# Designing a minibinder against a Chryseobacterium DNA primase

A tryptophan marks this site on DNA primase from Chryseobacterium, sitting on a strand flanked by helices and loops. The binder is a 63-residue miniprotein.

Target sequence, possibly a single domain: MNCKQFNSIPLEEVLLSLRHLPTKQNEKEAWYLNPFANESQASFKLDKRINAWYLHSQGIGGNNTDFMKKYLNASASEVLVWAKNNNFSSFQKQSFSKPKLEDLVKNYDIIEVKGIQHPALLDYLKSRKVGNQTEFLQEIHYRMNNKRFFGIGFKNNSNGYEIRNKYSKICLGKKDISSIENGSDSIWVFEGFFDFLSFKNVESYLEKRPSDYIILNFEFGSNDF

Starting binder: MKKLREFKNEDFDYVEAEMMKSHKKDGDIYFVLRLKVSEGMKKNKDKLIKFIIELFIKFKKII

Computed backbone of the complex, before any changes:
């Protein structure tokens, strides 16, 4: 990860990882108690449109790197190490999570499974307002009918993948639900993984700790119900 | 988040379920089920999953 990549992470997510919540917010801005000192007034402003902060009590501001340099009293390189260790990217190297070979009679082949990197997929996630929610996602390259495709993959409990891109919505492998367990008393249940990703955007305002999650990975909109 | 419907299953200890509506930032609406479950119920995954699916089907028939 470099500074440009770190500075593209919504500062809300960085602040939440440090356990700072806004005192008030709307679609354009959020206000926080000063995260650098123990003050009782909300003097720290986040501009969500440009992803920049300003501390009115001290007349300073900047990007995510500037914030973390001050917060940790650290160099930019030390901030980037910290950022890597905090897993702000949803992908870690997951190369061994490929589907198993017992799917030999299927009409597709998995070519590659990796962290989301393709600009078209990143742009699609951004257009759906979930661009910061790549932790649970993988980039899947696959072959079907002698043509190569790629999409956003969400793994199910049978090691299949729910696949989305701008043009398609399919399942590779066995259809199943997805479960994510964090030892919580609460379980949140979703129809599809984009609903789950949208929930993750706002979960920090509802819950202090991660919940357990179930994603059903099928549609209930059939008239046959 | 807005609560739309509450379900109770007295066959499971402390299983309470709330169907809720929420908004995505892209303007779409989605429905979410929040459960409160005991540790015993978590261990009986097949029964829990059946209950969840039945609730979603029942809710979708209403709306």
């Amino acid at each position: 990860m470099n500074c440009k990549q770190f500075n593209s992470i919504p500062l809300e997510e960085v602040l939440l990882s440090l356990r700072h919540l806004p005192t008030k917010q709307n679609e354009k801005e959020a206000w926080y108690l000063n995260p650098f000192a123990n003050e009782s007034q909300a003097s720290f402003k986040l501009d969500k449109r440009i992803n920049a902060w300003y501390l009115h009590s001290q007349g300073i501001g900047g990007n995510n790197t500037d914030f973390m340099k001050k917060y940790l009293n650290a160099s930019a390189s030390e901030v980037l190490v910290w950022a890597k260790n905090n897993n702000f990217s949803s992908f870690q190297k997951q190369s061994f999570s490929k589907p198993k070979l017992e799917d030999l009679v299927k009409n597709y082949d998995i070519i590659e499974v990796k962290g989301i990197q393709h600009p078209a997929l990143l742009d699609y996630l951004k257009s759906r307002k979930v661009g910061n929610q790549t932790e649970f996602l993988q980039e899947i390259h696959y072959r079907m009918n002698n043509k190569r495709f790629f999409g956003i993959g969400f793994k199910n409990n049978s090691n299949g993948y729910e696949i989305r891109n701008k043009y398609s919505k399919i399942c590779l492998g066995k259809k199943d639900i997805s479960s994510i367990e964090n030892g919580s008393d609460s379980i949140w249940v979703f129809e599809g993984f984009f609903d789950f990703l949208s929930f993750k955007n706002v979960e920090s305002y509802l819950e202090k700790r991660p919940s357990d999650y179930i994603i059903l990975n099928f549609e209930f909109g059939s008239n046959d119900f | 988040m807005k609560k739309l419907r509450e379900f109770k299953n007295e066959d499971f200890d402390y299983v309470e379920a709330e169907m809720m509506k929420s908004h995505k930032k892209d303007g779409d609406i989605y429905f979410v089920l929040r459960l409160k479950v005991s540790e015993g119920m978590k261990k009986n995954k097949d029964k829990l999953i059946k209950f969840i699916i039945e609730l979603f089907i029942k809710f979708k028939k209403i709306i």

Structures and outcomes alike are computed, by comparing predicted interfaces, and none is measured. Each variant makes two replacements in the incumbent, the best binder so far. Residues numbered above 63 always belong to the target, and lower ones to the binder unless stated.

## What comes of aspartate 26 to lysine and isoleucine 53 to arginine?

The variant comes out far behind in the prediction. Loop residue 26 loses its salt bridge to the target's Arg128, which a lysine would tend to repel. Helix residue 53 remains marginal, and the binder's Lys24 loses its bridge to Asp195.

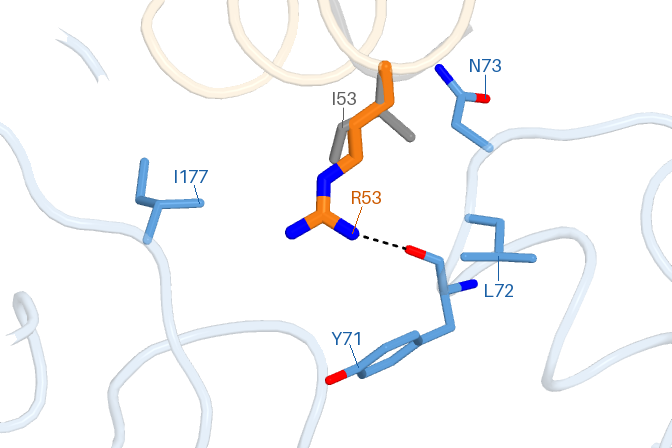
Isoleucine 53 to arginine near the target's Ile177, with the old side chain gray, the new one orange and target residues blue. These views use one predicted model apiece and draw its polar contacts as dashes; a bond that most other predictions lack is treated as absent in the text.

## What about phenylalanine 31 to leucine and leucine 48 to phenylalanine?

Predicted binding is much weaker. Strand residue 31 only grazes Val189 either way, while helical Phe48 settles against Ile187. The binder shifts and Lys24 leaves Asp195, perhaps to accommodate the larger ring.

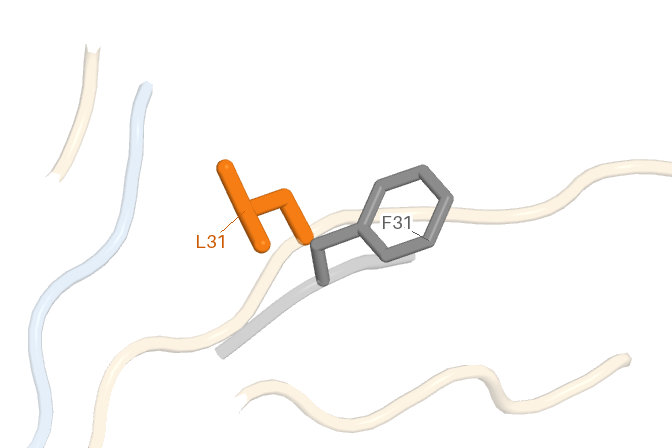
Phenylalanine 31 to leucine, with no target residue close enough to draw.

## How do tyrosine 30 to glutamate and arginine 34 to leucine fare?

The modelled interface deteriorates sharply. On the binder's second strand, Tyr30 lay against Phe190, Asp195, Ser198 and Phe199; glutamate merely brushes the like-charged Asp195, and the binder moves. Leu34 keeps arginine's contact with Trp188.

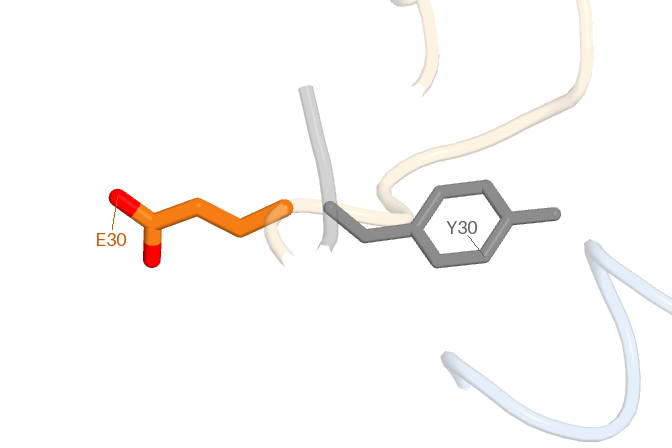
Tyrosine 30 to glutamate, with no target residue near enough to show.

## And tyrosine 30 to aspartate with lysine 42 to isoleucine?

This pair falls far behind in the prediction. Again an acid at 30 gives up tyrosine's contacts, suggesting that negative charge is unwelcome beside Asp195. In the first helix, Ile42 cannot keep lysine's salt bridge to Asp212 or its hydrogen bond to the Ser184 backbone.

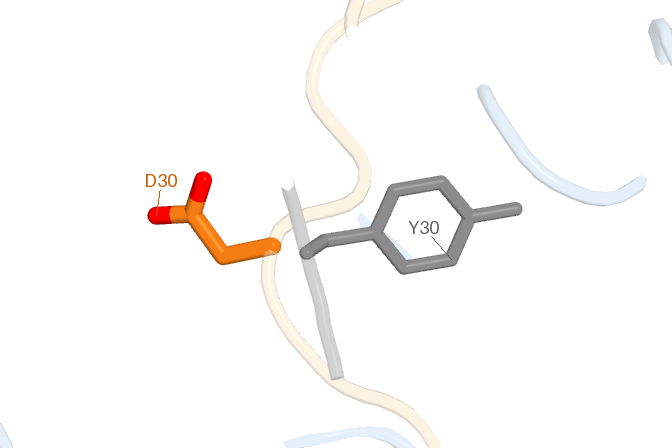
Tyrosine 30 to aspartate, with no target residue within drawing range.

## What follows from lysine 25 to proline and arginine 34 to histidine?

The variant comes out ahead in the prediction and becomes the incumbent. Pro25 keeps the Lys129 contact, adds Ser198 and may stiffen its loop. His34 still rests against Trp188 and now hydrogen-bonds to Ser186, while Lys36 gains a bridge to Asp185. Either replacement could be responsible.

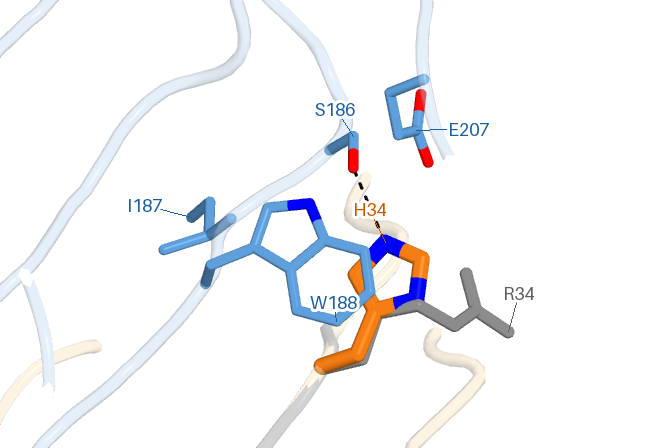
Arginine 34 to histidine beside the target's Ser186, Ile187 and Trp188.

## What happens with phenylalanine 56 to leucine and lysine 60 to arginine?

Predicted binding is weaker. From the second helix, Phe56 spanned Val189, Glu191, Leu216 and Phe220; the smaller leucine reaches only Leu216. Arg60 lies against Phe220 and Phe225 but lacks lysine's salt bridge to Glu191.

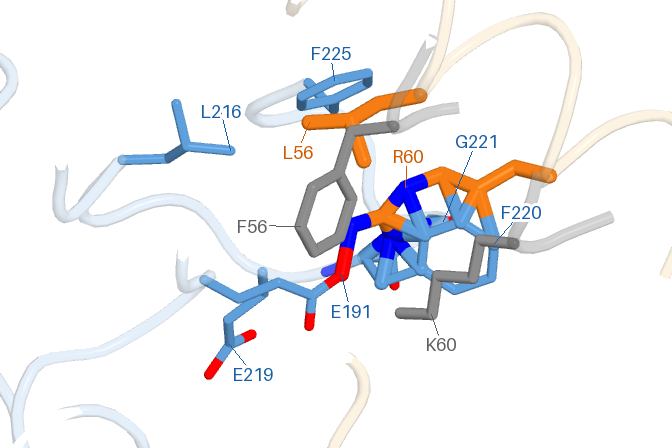
Phenylalanine 56 to leucine and lysine 60 to arginine, near the target's Glu191, Leu216, Phe220 and Phe225.

## How about lysine 24 to leucine and isoleucine 53 to leucine?

The modelled interface deteriorates. Leu24, on the first strand, escapes the like charge of Arg128 but forfeits the Asp195 salt bridge, probably a poor trade. Residue 53 exchanges Phe220 for Leu216.

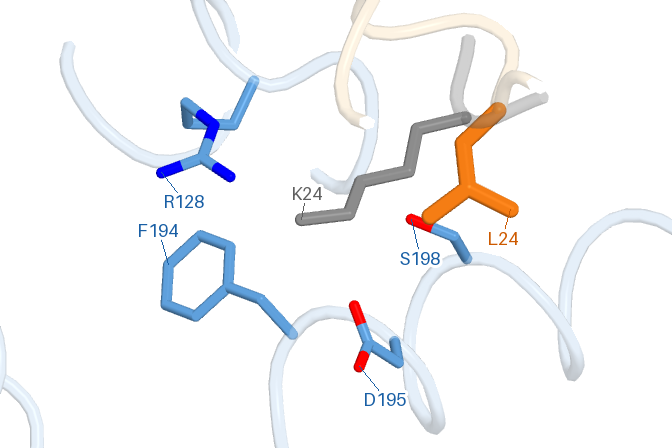
Lysine 24 to leucine among the target's Arg128, Phe194, Asp195 and Ser198.

## Where do histidine 23 to serine and tyrosine 30 to methionine lead?

The modelled interface improves, and both replacements are carried forward. Strand residue 23 has no lasting target contact in either form. Met30 keeps only Asp195 of tyrosine's partners, so its own contacts do not explain the gain. A new salt bridge from the binder's Asp28 to Arg128 may contribute.

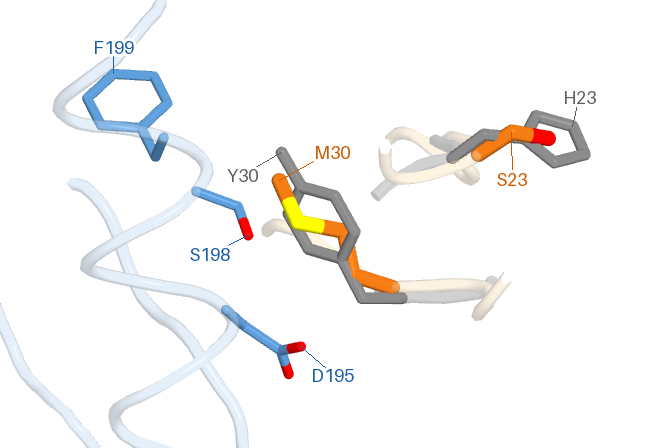
Tyrosine 30 to methionine and histidine 23 to serine, with the target's Asp195, Ser198 and Phe199.

## What do glutamate 18 to tyrosine and aspartate 28 to glycine do?

Predicted binding weakens greatly. Tyr18 reaches Trp188, but the binder shifts and Met20 loses that ring. Gly28 gives up the Arg128 salt bridge and may loosen the second strand.

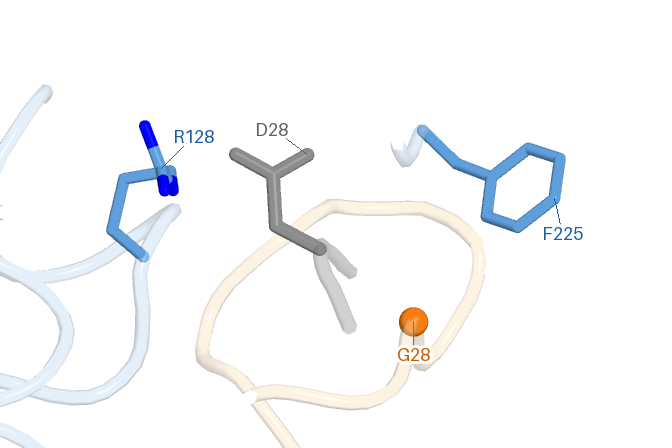
Aspartate 28 to glycine, with the target's Arg128 and Phe225.

## What of isoleucine 52 to leucine and phenylalanine 56 to methionine?

The prediction puts this variant far behind. Helix residue 52 still meets Val189, but Met56 loses it while keeping its other partners. A flexible chain may fill this largely hydrophobic patch less well than a flat ring.

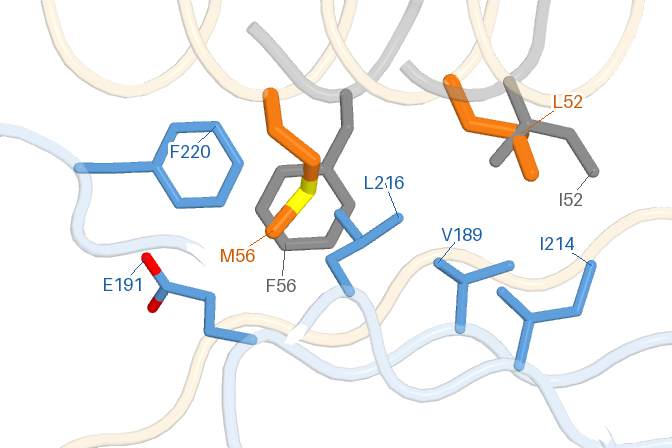
Isoleucine 52 to leucine and phenylalanine 56 to methionine, by the target's Val189, Leu216 and Phe220.

## How do leucine 35 to glutamate and phenylalanine 56 to tryptophan turn out?

They come out behind in the prediction. Glu35 preserves the strand's backbone pairing with Ile187 but loses leucine's hydrophobic contact there. Trp56 gains Phe190 and loses Phe220, and Lys60 no longer hydrogen-bonds to the Phe220 backbone.

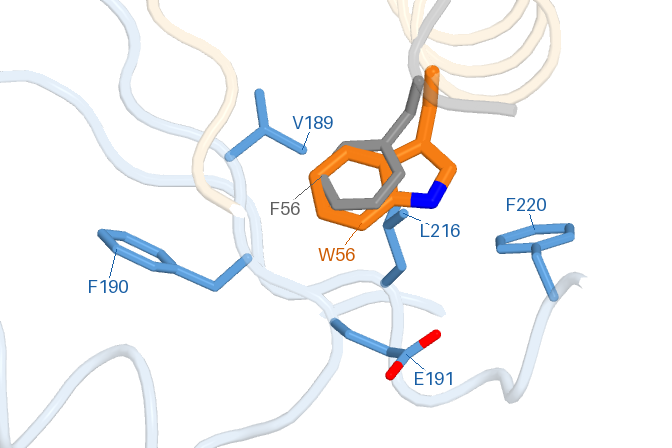
Phenylalanine 56 to tryptophan among the target's Val189, Phe190, Glu191, Leu216 and Phe220.

## And methionine 30 to serine with phenylalanine 56 to tryptophan?

Predicted binding is weaker. Ser30 still touches Asp195, and Trp56 keeps all of phenylalanine's partners while adding Phe190. Yet Leu35 loses its side-chain contact with Ile187, and Lys60 sits less closely against Glu191; the bulkier ring may unsettle the fit.

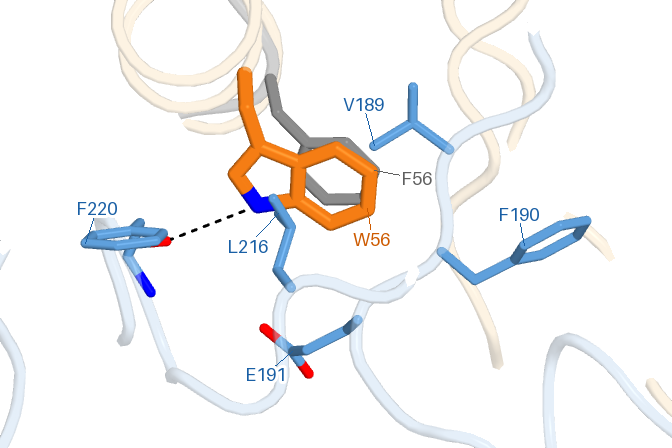
Phenylalanine 56 to tryptophan, with the target's Val189, Phe190, Glu191 and Phe220.

## What results from histidine 34 to phenylalanine and lysine 60 to proline?

The modelled interface deteriorates badly. Phe34 covers Ser186 and Trp188 but cannot form histidine's hydrogen bond. Pro60 loses all hold on Glu191 and Phe220, and proline may also distort the helix end.

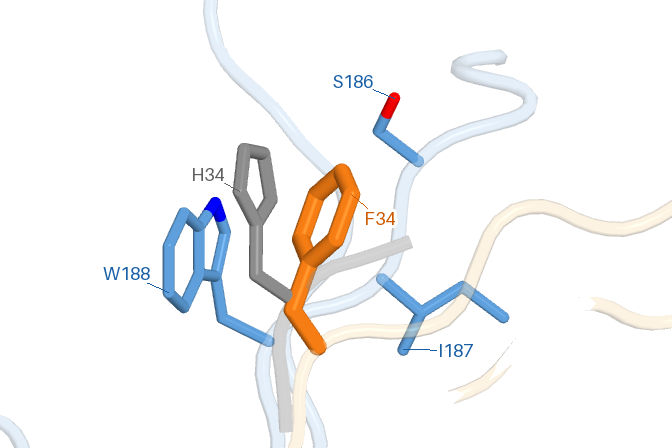
Histidine 34 to phenylalanine beside the target's Ser186, Ile187 and Trp188.

## How does phenylalanine 31 to leucine fare with valine 37 to threonine?

The pair comes out behind in the prediction. Residue 31 stays peripheral. At the strand's end, the more polar Thr37 keeps valine's backbone pairing with Asp185 and its Ile187 contact, but nestles less closely against Asp185 as the binder shifts.

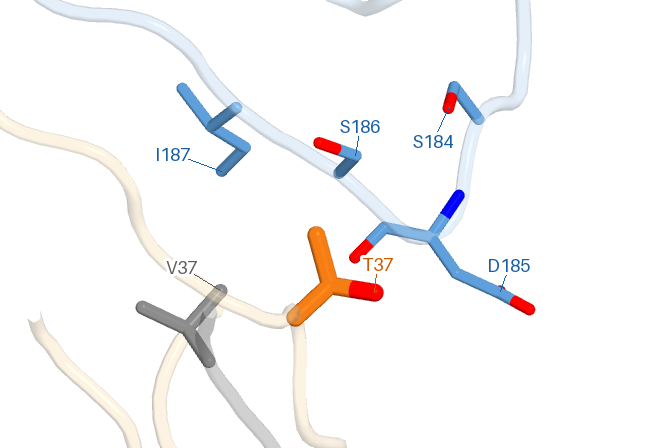
Valine 37 to threonine by the target's Ser184, Asp185, Ser186 and Ile187.

## What about leucine 35 to phenylalanine and lysine 60 to serine?

Predicted binding is far weaker. Phe35 retains the backbone pairing but not the side-chain contact with Ile187, so being hydrophobic seems insufficient here. Ser60, short and uncharged, loses both Glu191 and Phe220.

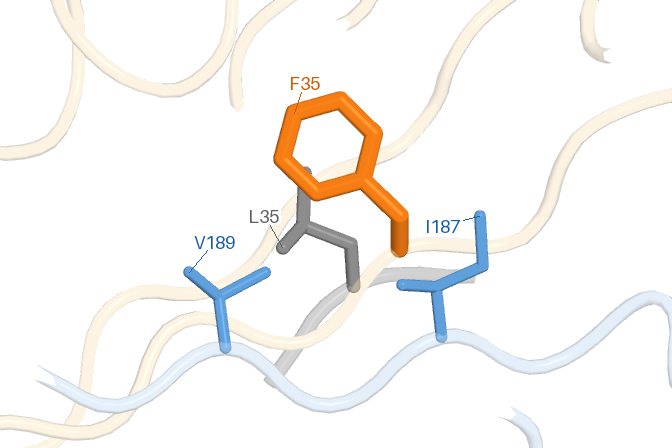
Leucine 35 to phenylalanine near the target's Ile187 and Val189.

## What comes of methionine 20 to isoleucine and proline 25 to serine?

The prediction is essentially level, and the incumbent stays. Ile20 preserves the first strand's contact with Trp188. Ser25 keeps Lys129 and adds hydrogen bonds to Ser198 and Asn201, perhaps offset by the loss of Asp28's bridge to Arg128.

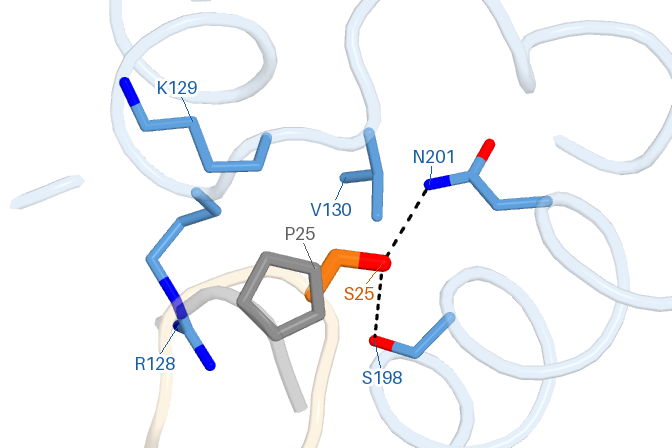
Proline 25 to serine near the target's Lys129, Ser198 and Asn201.

## What happens with valine 37 to threonine and glutamate 54 to aspartate?

The modelled interface deteriorates. Thr37 adds a hydrogen bond to the Asp185 backbone but again fits less snugly against that residue. Helix residue 54 goes from no steady contact to grazing the target's His20. Threonine's two setbacks suggest that valine suits position 37 better.

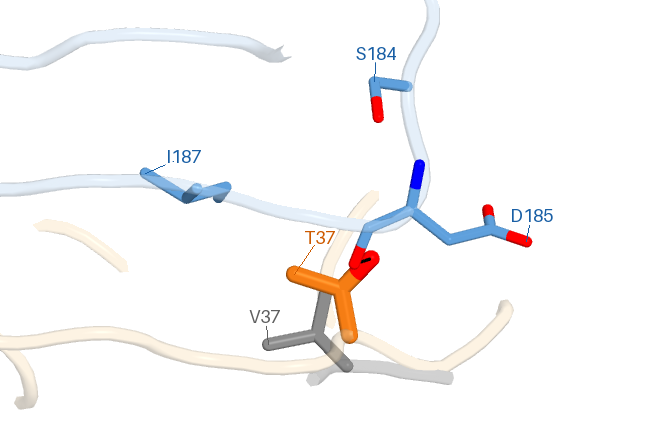
Valine 37 to threonine, with the target's Ser184, Asp185 and Ile187.

## How do leucine 33 to phenylalanine and phenylalanine 56 to tyrosine fare?

The variant lands far behind in the prediction. Strand residue 33 keeps its backbone pairing and side-chain contact with Val189. Tyr56 gains Phe218 and hydrogen-bonds to Glu191 and the Phe220 backbone, but leaves Val189. Leu35 and Ile57 also lose contacts, so the added bulk may disturb the surrounding fit.

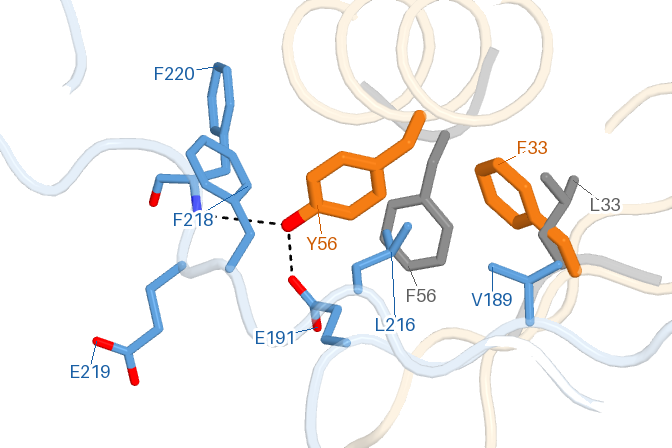
Leucine 33 to phenylalanine and phenylalanine 56 to tyrosine, near the target's Val189, Glu191, Phe218 and Phe220.

## Which design leads overall?

The best design carries histidine 23 to serine, lysine 25 to proline, tyrosine 30 to methionine and arginine 34 to histidine. It comes out far ahead of the start in the prediction, with a confidently modelled interface.

Final binder: MKKLREFKNEDFDYVEAEMMKSSKPDGDIMFVLHLKVSEGMKKNKDKLIKFIIELFIKFKKII

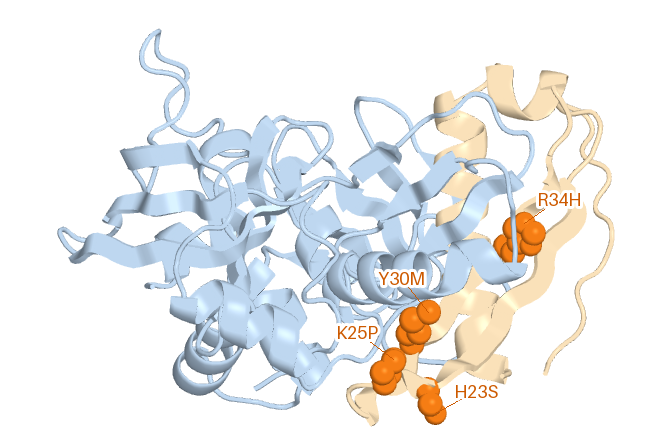
The final complex, with the target pale blue, the binder pale orange and side chains that differ from the start as orange spheres.

## What does this target want from a binder?

The predictions favor a strand whose Leu33, Leu35 and Val37 pair backbones with the target's Val189, Ile187 and Asp185, using modest aliphatic side chains. Trp188 is covered by hydrophobic residues at 20 and 32 and by His34, which also hydrogen-bonds to Ser186. On the helix, they favor phenylalanine at 56, since every variant replacing it falls behind.

Complementary charges surround this core: Lys24 with Asp195, Lys42 with Asp212, Lys45 with Glu181, Lys60 with Glu191, and Asp26 and Asp28 with Arg128. Neutral methionine appears to suit position 30, and proline or serine position 25.

The predictions disfavor acids at 30, threonine at 37, extra bulk along the paired strand and the loss of lysine at 60. Because replacements come in pairs, each of these preferences is an inference.